The binder covered a largely helical surface of a Mob1/phocein family protein, where aromatic and aliphatic side chains lay among scattered charged ones. The starting design was a 94-residue helical minibinder that met this surface mainly through its second and third helices. All structures and outcomes described here were computed, and none was measured.

Target sequence: MQSAAVKTVGVPFPKNFLQICKKILCRLFRVFVHVYIHHFDRVIVMGAEAHVNTCYKHFYYFVTEMNLIDRKELEPLVSVSAVYRYTL

Starting binder: SSKELFEEFFEVFFEKMKDQRFDSTSKIIGVLQAIAAVLEVLTPYKLKISPDLKEDIKEIIKVLRQILETGSLSESTRKLLERILRLLEELLNR

Co-folded model of the target and the binder:
Amino acid sequence: MQSAAVKTVGVPFPKNFLQICKKILCRLFRVFVHVYIHHFDRVIVMGAEAHVNTCYKHFYYFVTEMNLIDRKELEPLVSVSAVYRYTL
Amino acid sequence: SSKELFEEFFEVFFEKMKDQRFDSTSKIIGVLQAIAAVLEVLTPYKLKISPDLKEDIKEIIKVLRQILETGSLSESTRKLLERILRLLEELLNR
Repeated sequence: MQSAAVKTVGVPFPKNFLQICKKILCRLFRVFVHVYIHHFDRVIVMGAEAHVNTCYKHFYYFVTEMNLIDRKELEPLVSVSAVYRYTL
Repeated sequence: SSKELFEEFFEVFFEKMKDQRFDSTSKIIGVLQAIAAVLEVLTPYKLKISPDLKEDIKEIIKVLRQILETGSLSESTRKLLERILRLLEELLNR
């Protein structure tokens, strides 16, 4: 009799867990955009602009590559100054 | 030129969207890592979050606690989930 432990070496995620994670990531992304639009001066004062830009770039690449967020939710960021500030 | 860099970045990203080499487990772990990175950036701001986002966060905290309770995780995965749990709870602590 093979033990169930051998088949559970991986992570035991609920079948809805990816959907829950996508929902959270999408809403956190909106918070991230809010920080870029309204609080970037504080990010600069904290000396965190490089980390925030790197995080945004990593996040954007991963989310879009993995098709985890609806493209309509990404379109405002393409035209928003938050991404523009990143490229400066 | 900053617009050009932005547009080039966007076009490269769309080409990468066609490359679907990630399996389900890799997607979940990657999303969790992205969530952790975003949370670490956002936590110092003590932002007021919407009731809808609070409910979503509470739901994932419940799931994370259930997963951690099972005890069938690799050490690296357990540490990742515990880190995310702490960050989410800190975000809710307002």

Each round made one or more replacements in the parent, meaning the best binder design up to that point.

## Round 1: I35T and L42Q

Together, I35T and L42Q in helix 2 ranked worse than the starting design. In that parent, I35 lay against target C21, I24, L25 and L28, and L42 against target V31 and F32. The variant could not be placed reliably, probably because polar groups suited these oily patches poorly.

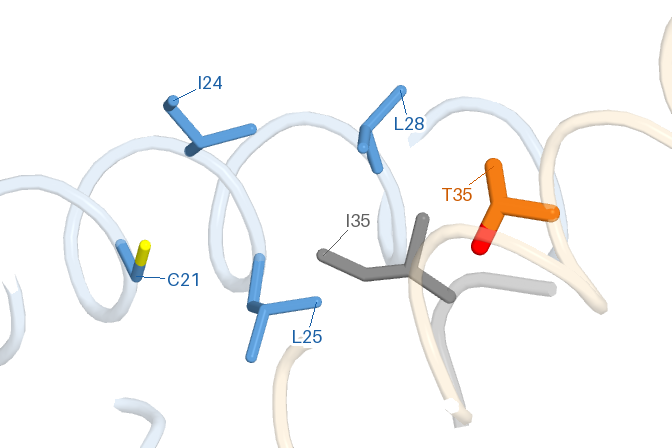
I35T beside target C21, I24, L25 and L28, with the old side chain gray, the new one orange and target residues blue. In every panel, a dashed line is a polar contact in that particular model; the text follows the consensus of the predictions, so the two can differ.

## Round 2: F9W, A37K and Y45H

Combining F9W in helix 1 with A37K and Y45H in helix 2 was predicted to diminish binding. Binder Y45 had rested on target V43 and M46, A37 had grazed target C55, and F9 had no consistent partner. No dependable complex emerged, so the three effects could not be separated.

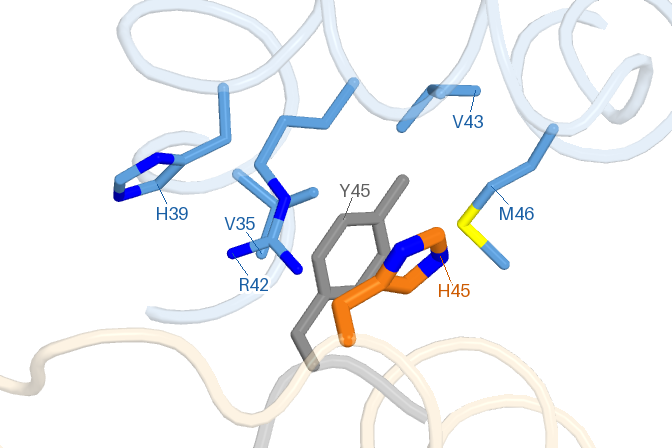
Y45H with target V35, H39, R42, V43 and M46.

## Round 3: K16I, M17Y and L47P

K16I and M17Y in helix 1, with L47P in the loop after helix 2, were inferior by the score. Only binder M17 and L47 had reached the target, both lightly, and the variant's placement was uncertain. Proline may have strained the loop, but the contacts offered little explanation.

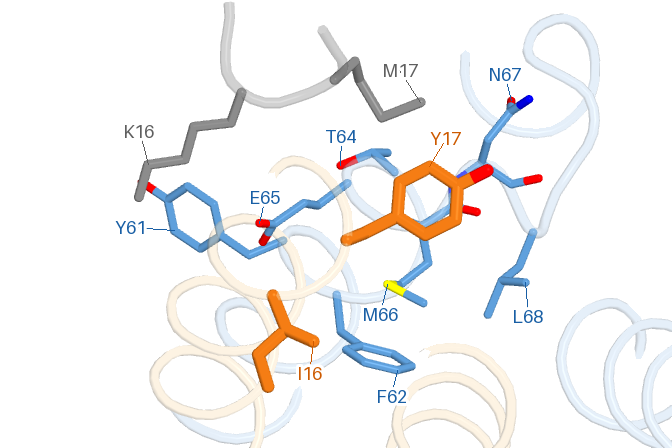
M17Y and K16I laid onto the parent's pose, near target Y61, F62, E65, M66 and L68.

## Round 4: S2V and F9V

The helix 1 pair S2V and F9V ranked worse. Neither original residue had steadily touched the target, so lost contacts did not explain why the variant lacked a clear binding mode. Valine favors helices only weakly, and two together may have unsettled this one.

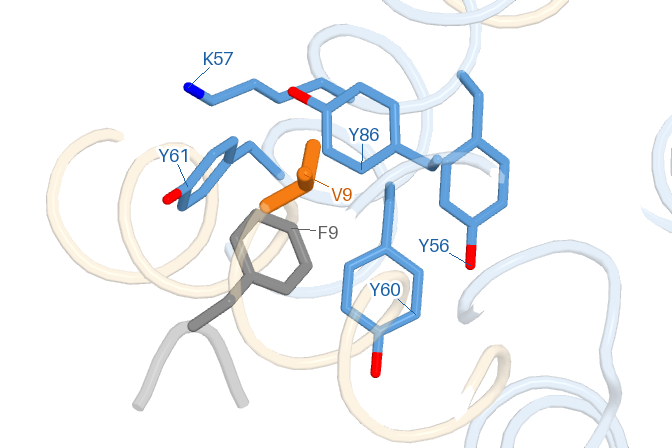
F9V laid onto the parent's pose, near target Y56, K57, Y60, Y61 and Y86.

## Round 5: F14A, K16Q and F22N

Predicted binding diminished with F14A and K16Q in helix 1 and F22N in the following loop. Of these, only F22 had a steady partner, target M66. Removing two aromatic rings may have cost both that contact and internal packing, although the modelled complex was too uncertain to tell.

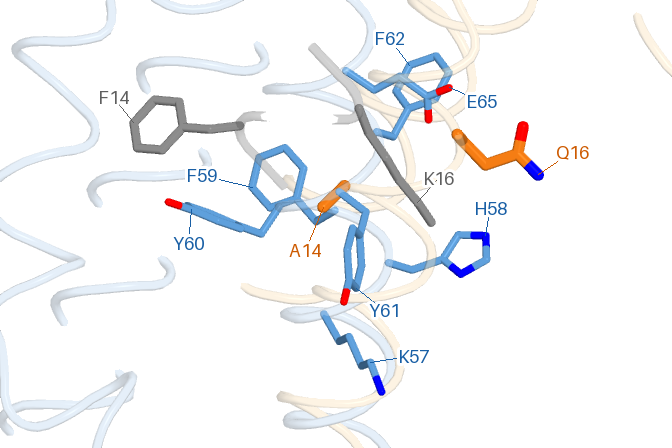
F14A and K16Q laid onto the parent's pose, near target K57 through F62 and E65.

## Round 6: L5V and K27R

L5V in helix 1 and K27R in helix 2 left the ranking about the same, and the parent was retained. Binder position 5 stayed off the interface, while position 27 traded target M66 for a glancing contact with target L18. A new contact between binder F10 and target F59 may have compensated.

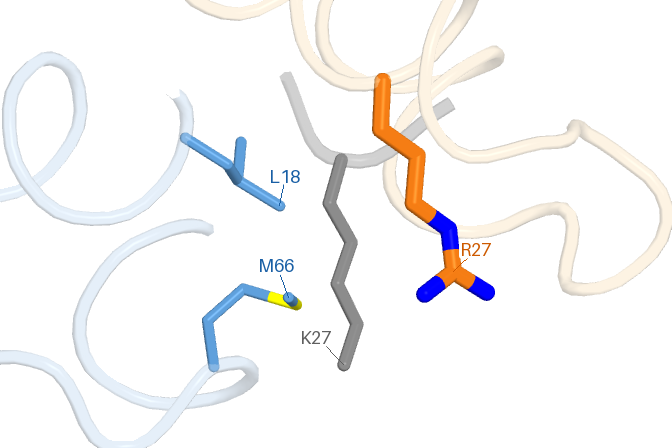
K27R with target L18 and M66.

## Round 7: L32F

The single replacement L32F in helix 2 was inferior by the score. The leucine had fitted among target F13, F17 and C21, whereas the variant found no convincing position. Since both side chains are hydrophobic, the ring's size or shape was the likely difficulty.

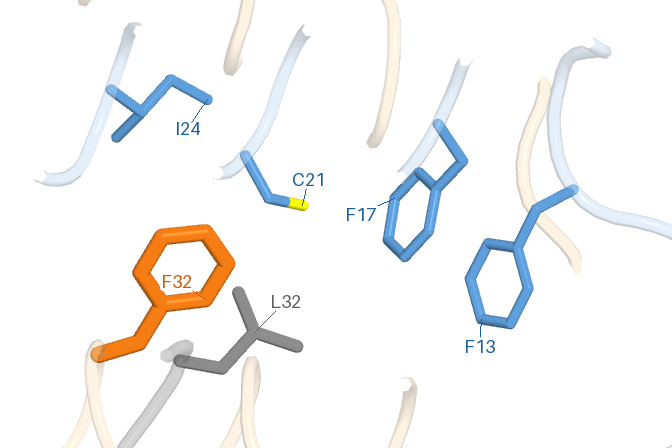
L32F with target F13, F17, C21 and I24.

## Round 8: I28Q, L32A and L42E

I28Q, L32A and L42E, all in helix 2, ranked worse. Binder I28 and L32 had shared target F13 and F17, and binder L42 had covered target V31 and F32. The complex became poorly defined, plausibly because the helix lost nonpolar surface and gained a charge that would be costly to bury.

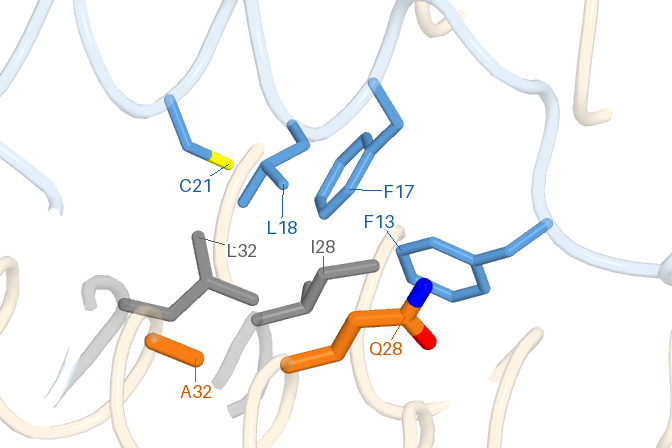
I28Q and L32A with target F13, F17, L18 and C21.

## Round 9: F9V and V31I

With F9V in helix 1 and V31I in helix 2, the design ranked about level with the parent and was not adopted. The binder shifted, and its larger I31 added target F62 to the existing contacts with C21 and L25. Binder V9 had no steady partner, and its tolerance here suggested that F9V alone did not account for round 4.

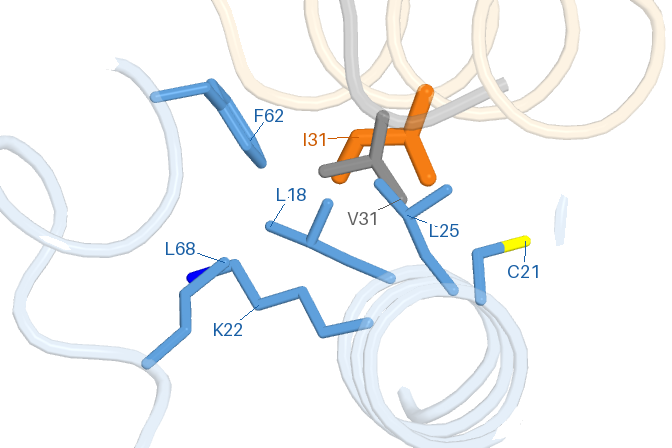
V31I with target L18, C21, K22, L25, F62 and L68.

## Round 10: I60M

I60M in helix 3 ranked better and became the parent. The isoleucine had touched target F17, I20 and I24, and methionine kept F17 and I24 as the binder moved. Its flexible, unbranched chain may have allowed better seating, though the local contacts alone did not explain the gain.

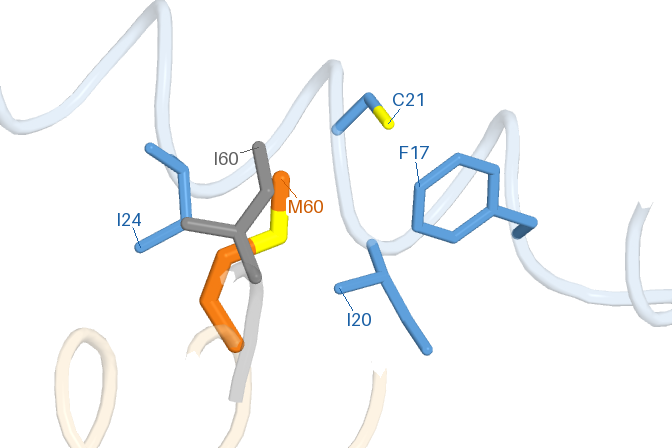
I60M with target F17, I20, C21 and I24.

## Round 11: T25P, A34M and Y45L

The helix 2 replacements T25P, A34M and Y45L were superior by the score, and all were carried forward. Binder A34 had reached only target L25, while methionine extended to F29, H58, F59 and F62 as well, a ring-lined site suited to a long, pliable side chain. At binder position 45, leucine kept target M46, exchanged V35 for R42 and V43, and made a backbone hydrogen bond to R42. Proline gave up light contacts with target P12 and F13.

The binder also moved, bringing helix 1 against target Y36, I37 and V80. No single replacement could be given the credit.

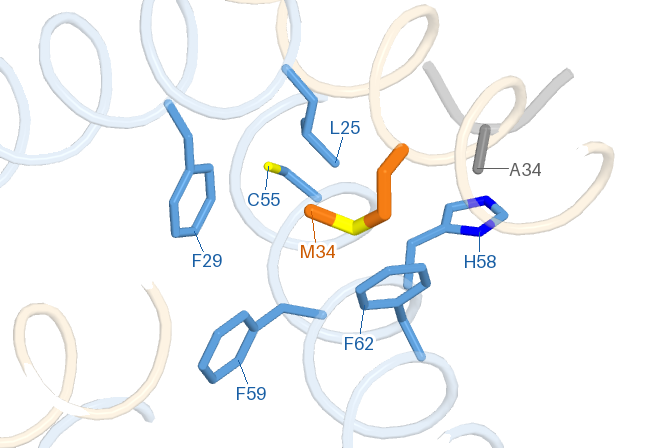
A34M with target L25, F29, C55, H58, F59 and F62.

## Round 12: F14E and G30S

F14E in helix 1 and G30S in helix 2 left predicted binding essentially unchanged, so the parent stood. Binder F14 had by now settled on target C26, F29 and R30, and glutamate lost these contacts. Serine sat closer against target F62 than glycine had, which, along with rearrangements elsewhere, may have offset the loss.

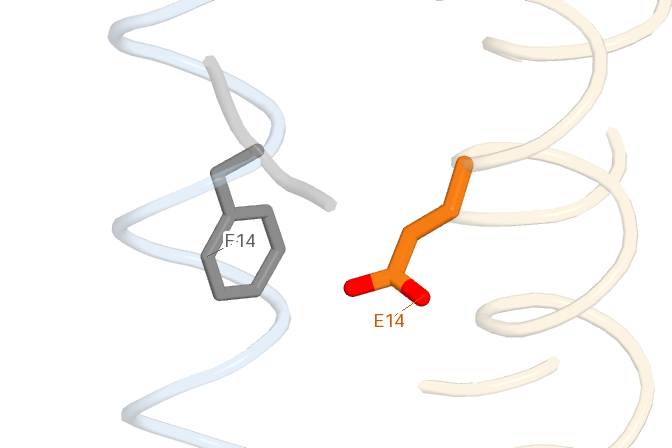
F14E with the old binder laid onto the new pose and no target residue close enough to draw.

## Round 13: L32F

On the current parent, L32F in helix 2 again ranked worse. This time the ring kept target F17 and added C21, but the binder shifted, and helix 1 left target Y36, I37 and V80 for H58, Y61 and M66. Extra bulk at one site apparently disturbed the fit elsewhere.

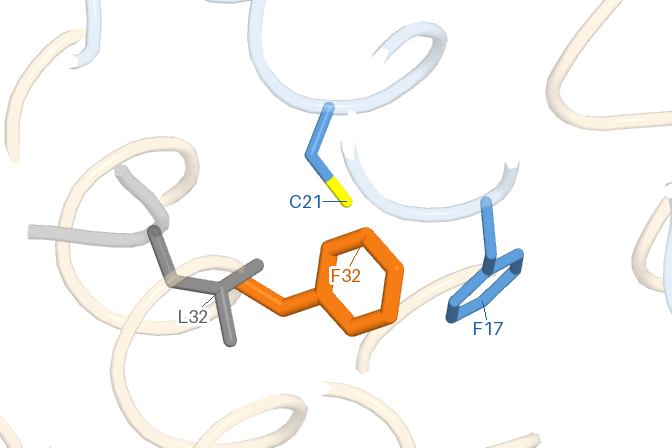
L32F with target F17 and C21.

## Round 14: A37E, L47V and E59D

A37E in helix 2, L47V in the next loop and E59D in helix 3 were predicted to boost binding, giving a new parent. Binder A37 had lain against target C55 and H58. Glutamate lost the former but hydrogen-bonded to the latter, whose ring can donate to a carboxylate. Binder V47 firmed up a marginal contact with target V31, and D59 lost a faint one with target I20. Helix 1 contacts changed too, so the source of the gain was unresolved.

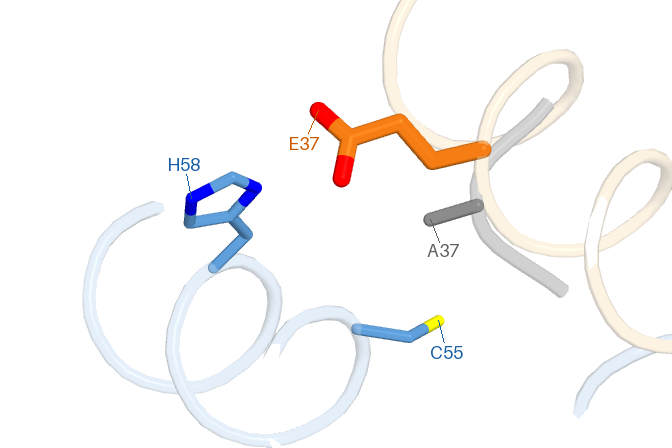
A37E with target C55 and H58.

## Round 15: I28M and G30Q

I28M and G30Q in helix 2 ranked better, and both were kept. Methionine retained the isoleucine's contacts with target F13 and L18 and added F17 and C21. Glutamine lay against target F62 and M66, which glycine had only brushed. Either longer side chain, or both, may have helped by covering more hydrophobic surface.

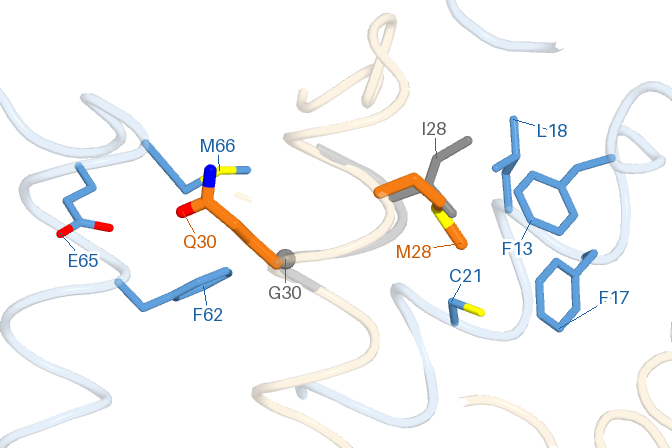
I28M and G30Q with target F13, F17, L18, C21, F62, E65 and M66.

## Round 16: S1T

S1T, at the binder's amino terminus, made no appreciable difference to the ranking and was not kept. Neither serine nor threonine held a lasting contact with the target, consistent with a position outside the interface.

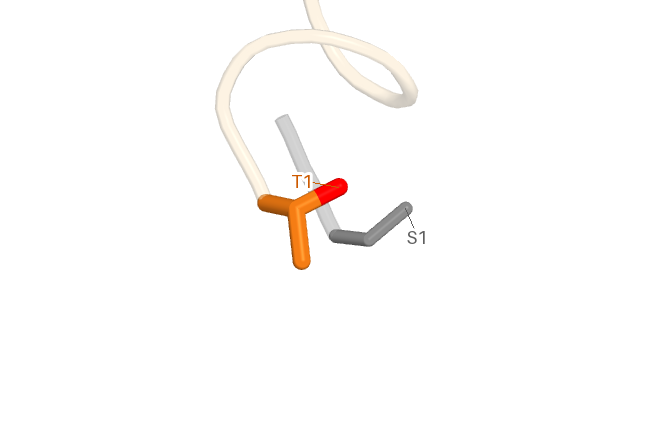
S1T, with no target residue close enough to draw.

## Round 17: E11M, D19Q and V41A

E11M and D19Q in helix 1, with V41A in helix 2, were inferior by the score. Methionine removed a salt bridge to target R30, and glutamine lost a slight contact with target K22. Alanine still touched target F32 and C55 but fell short of H51 and V52. The lost charge pair and the thinner packing were both plausible causes.

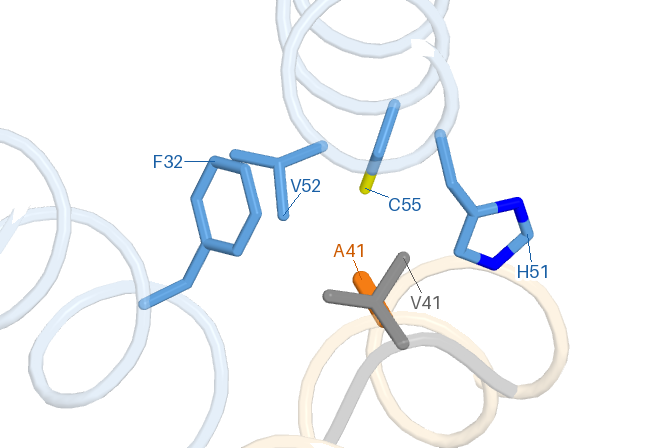
V41A with target F32, H51, V52 and C55.

## Round 18: E37L

E37L in helix 2 ranked far worse than the parent. Leucine lay against target C55 and H58 but could not make the glutamate's hydrogen bond to H58, and some helix 1 contacts were also lost. As the only replacement, it suggested that a polar partner for this histidine mattered much more than added nonpolar contact.

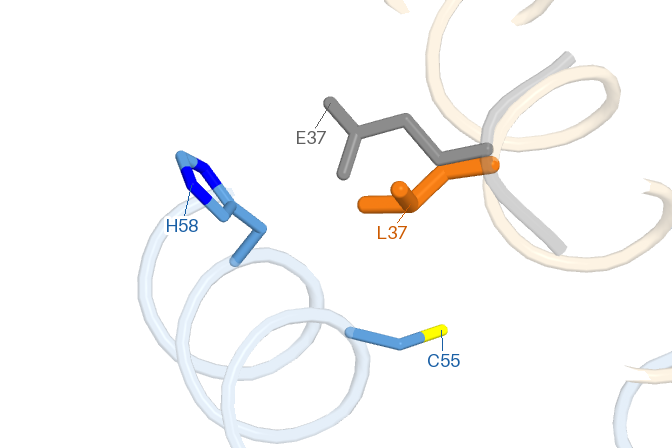
E37L with target C55 and H58.

## The resulting design

The best design came from round 15 and ranked far better than the start, with a confidently predicted interface. It carried T25P, I28M, G30Q, A34M, A37E, Y45L, L47V, E59D and I60M.

Final binder: SSKELFEEFFEVFFEKMKDQRFDSPSKMIQVLQMIAEVLEVLTPLKVKISPDLKEDIKDMIKVLRQILETGSLSESTRKLLERILRLLEELLNR

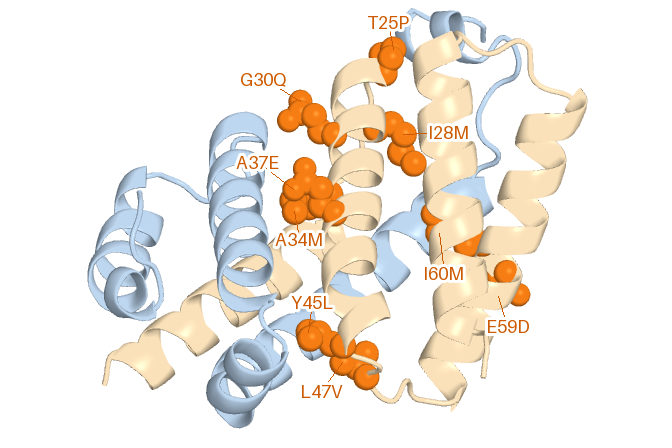
The final complex, with the target pale blue, the binder pale orange and side chains that differ from the start as orange spheres.

The predictions favored a continuous hydrophobic face on binder helix 2, with aliphatic residues at 31, 32, 35, 38, 39, 41, 42 and 45. Flexible methionines at binder positions 28, 34 and 60 suited the aromatic patches around target F17 and F59, although only I60M was tested alone. Helix 1 widened the modelled interface through binder F6, F9, F10 and F13.

Among polar contacts, the predictions most clearly favored glutamate at binder position 37, facing target H58. Salt bridges also joined binder E11 to target R30 and binder D56 to target K23 and R27. The predictions disfavored phenylalanine at binder position 32 and leucine at 37 and, less certainly because they came in combinations, polar residues at 28, 35 and 42 or alanine at 32 and 41.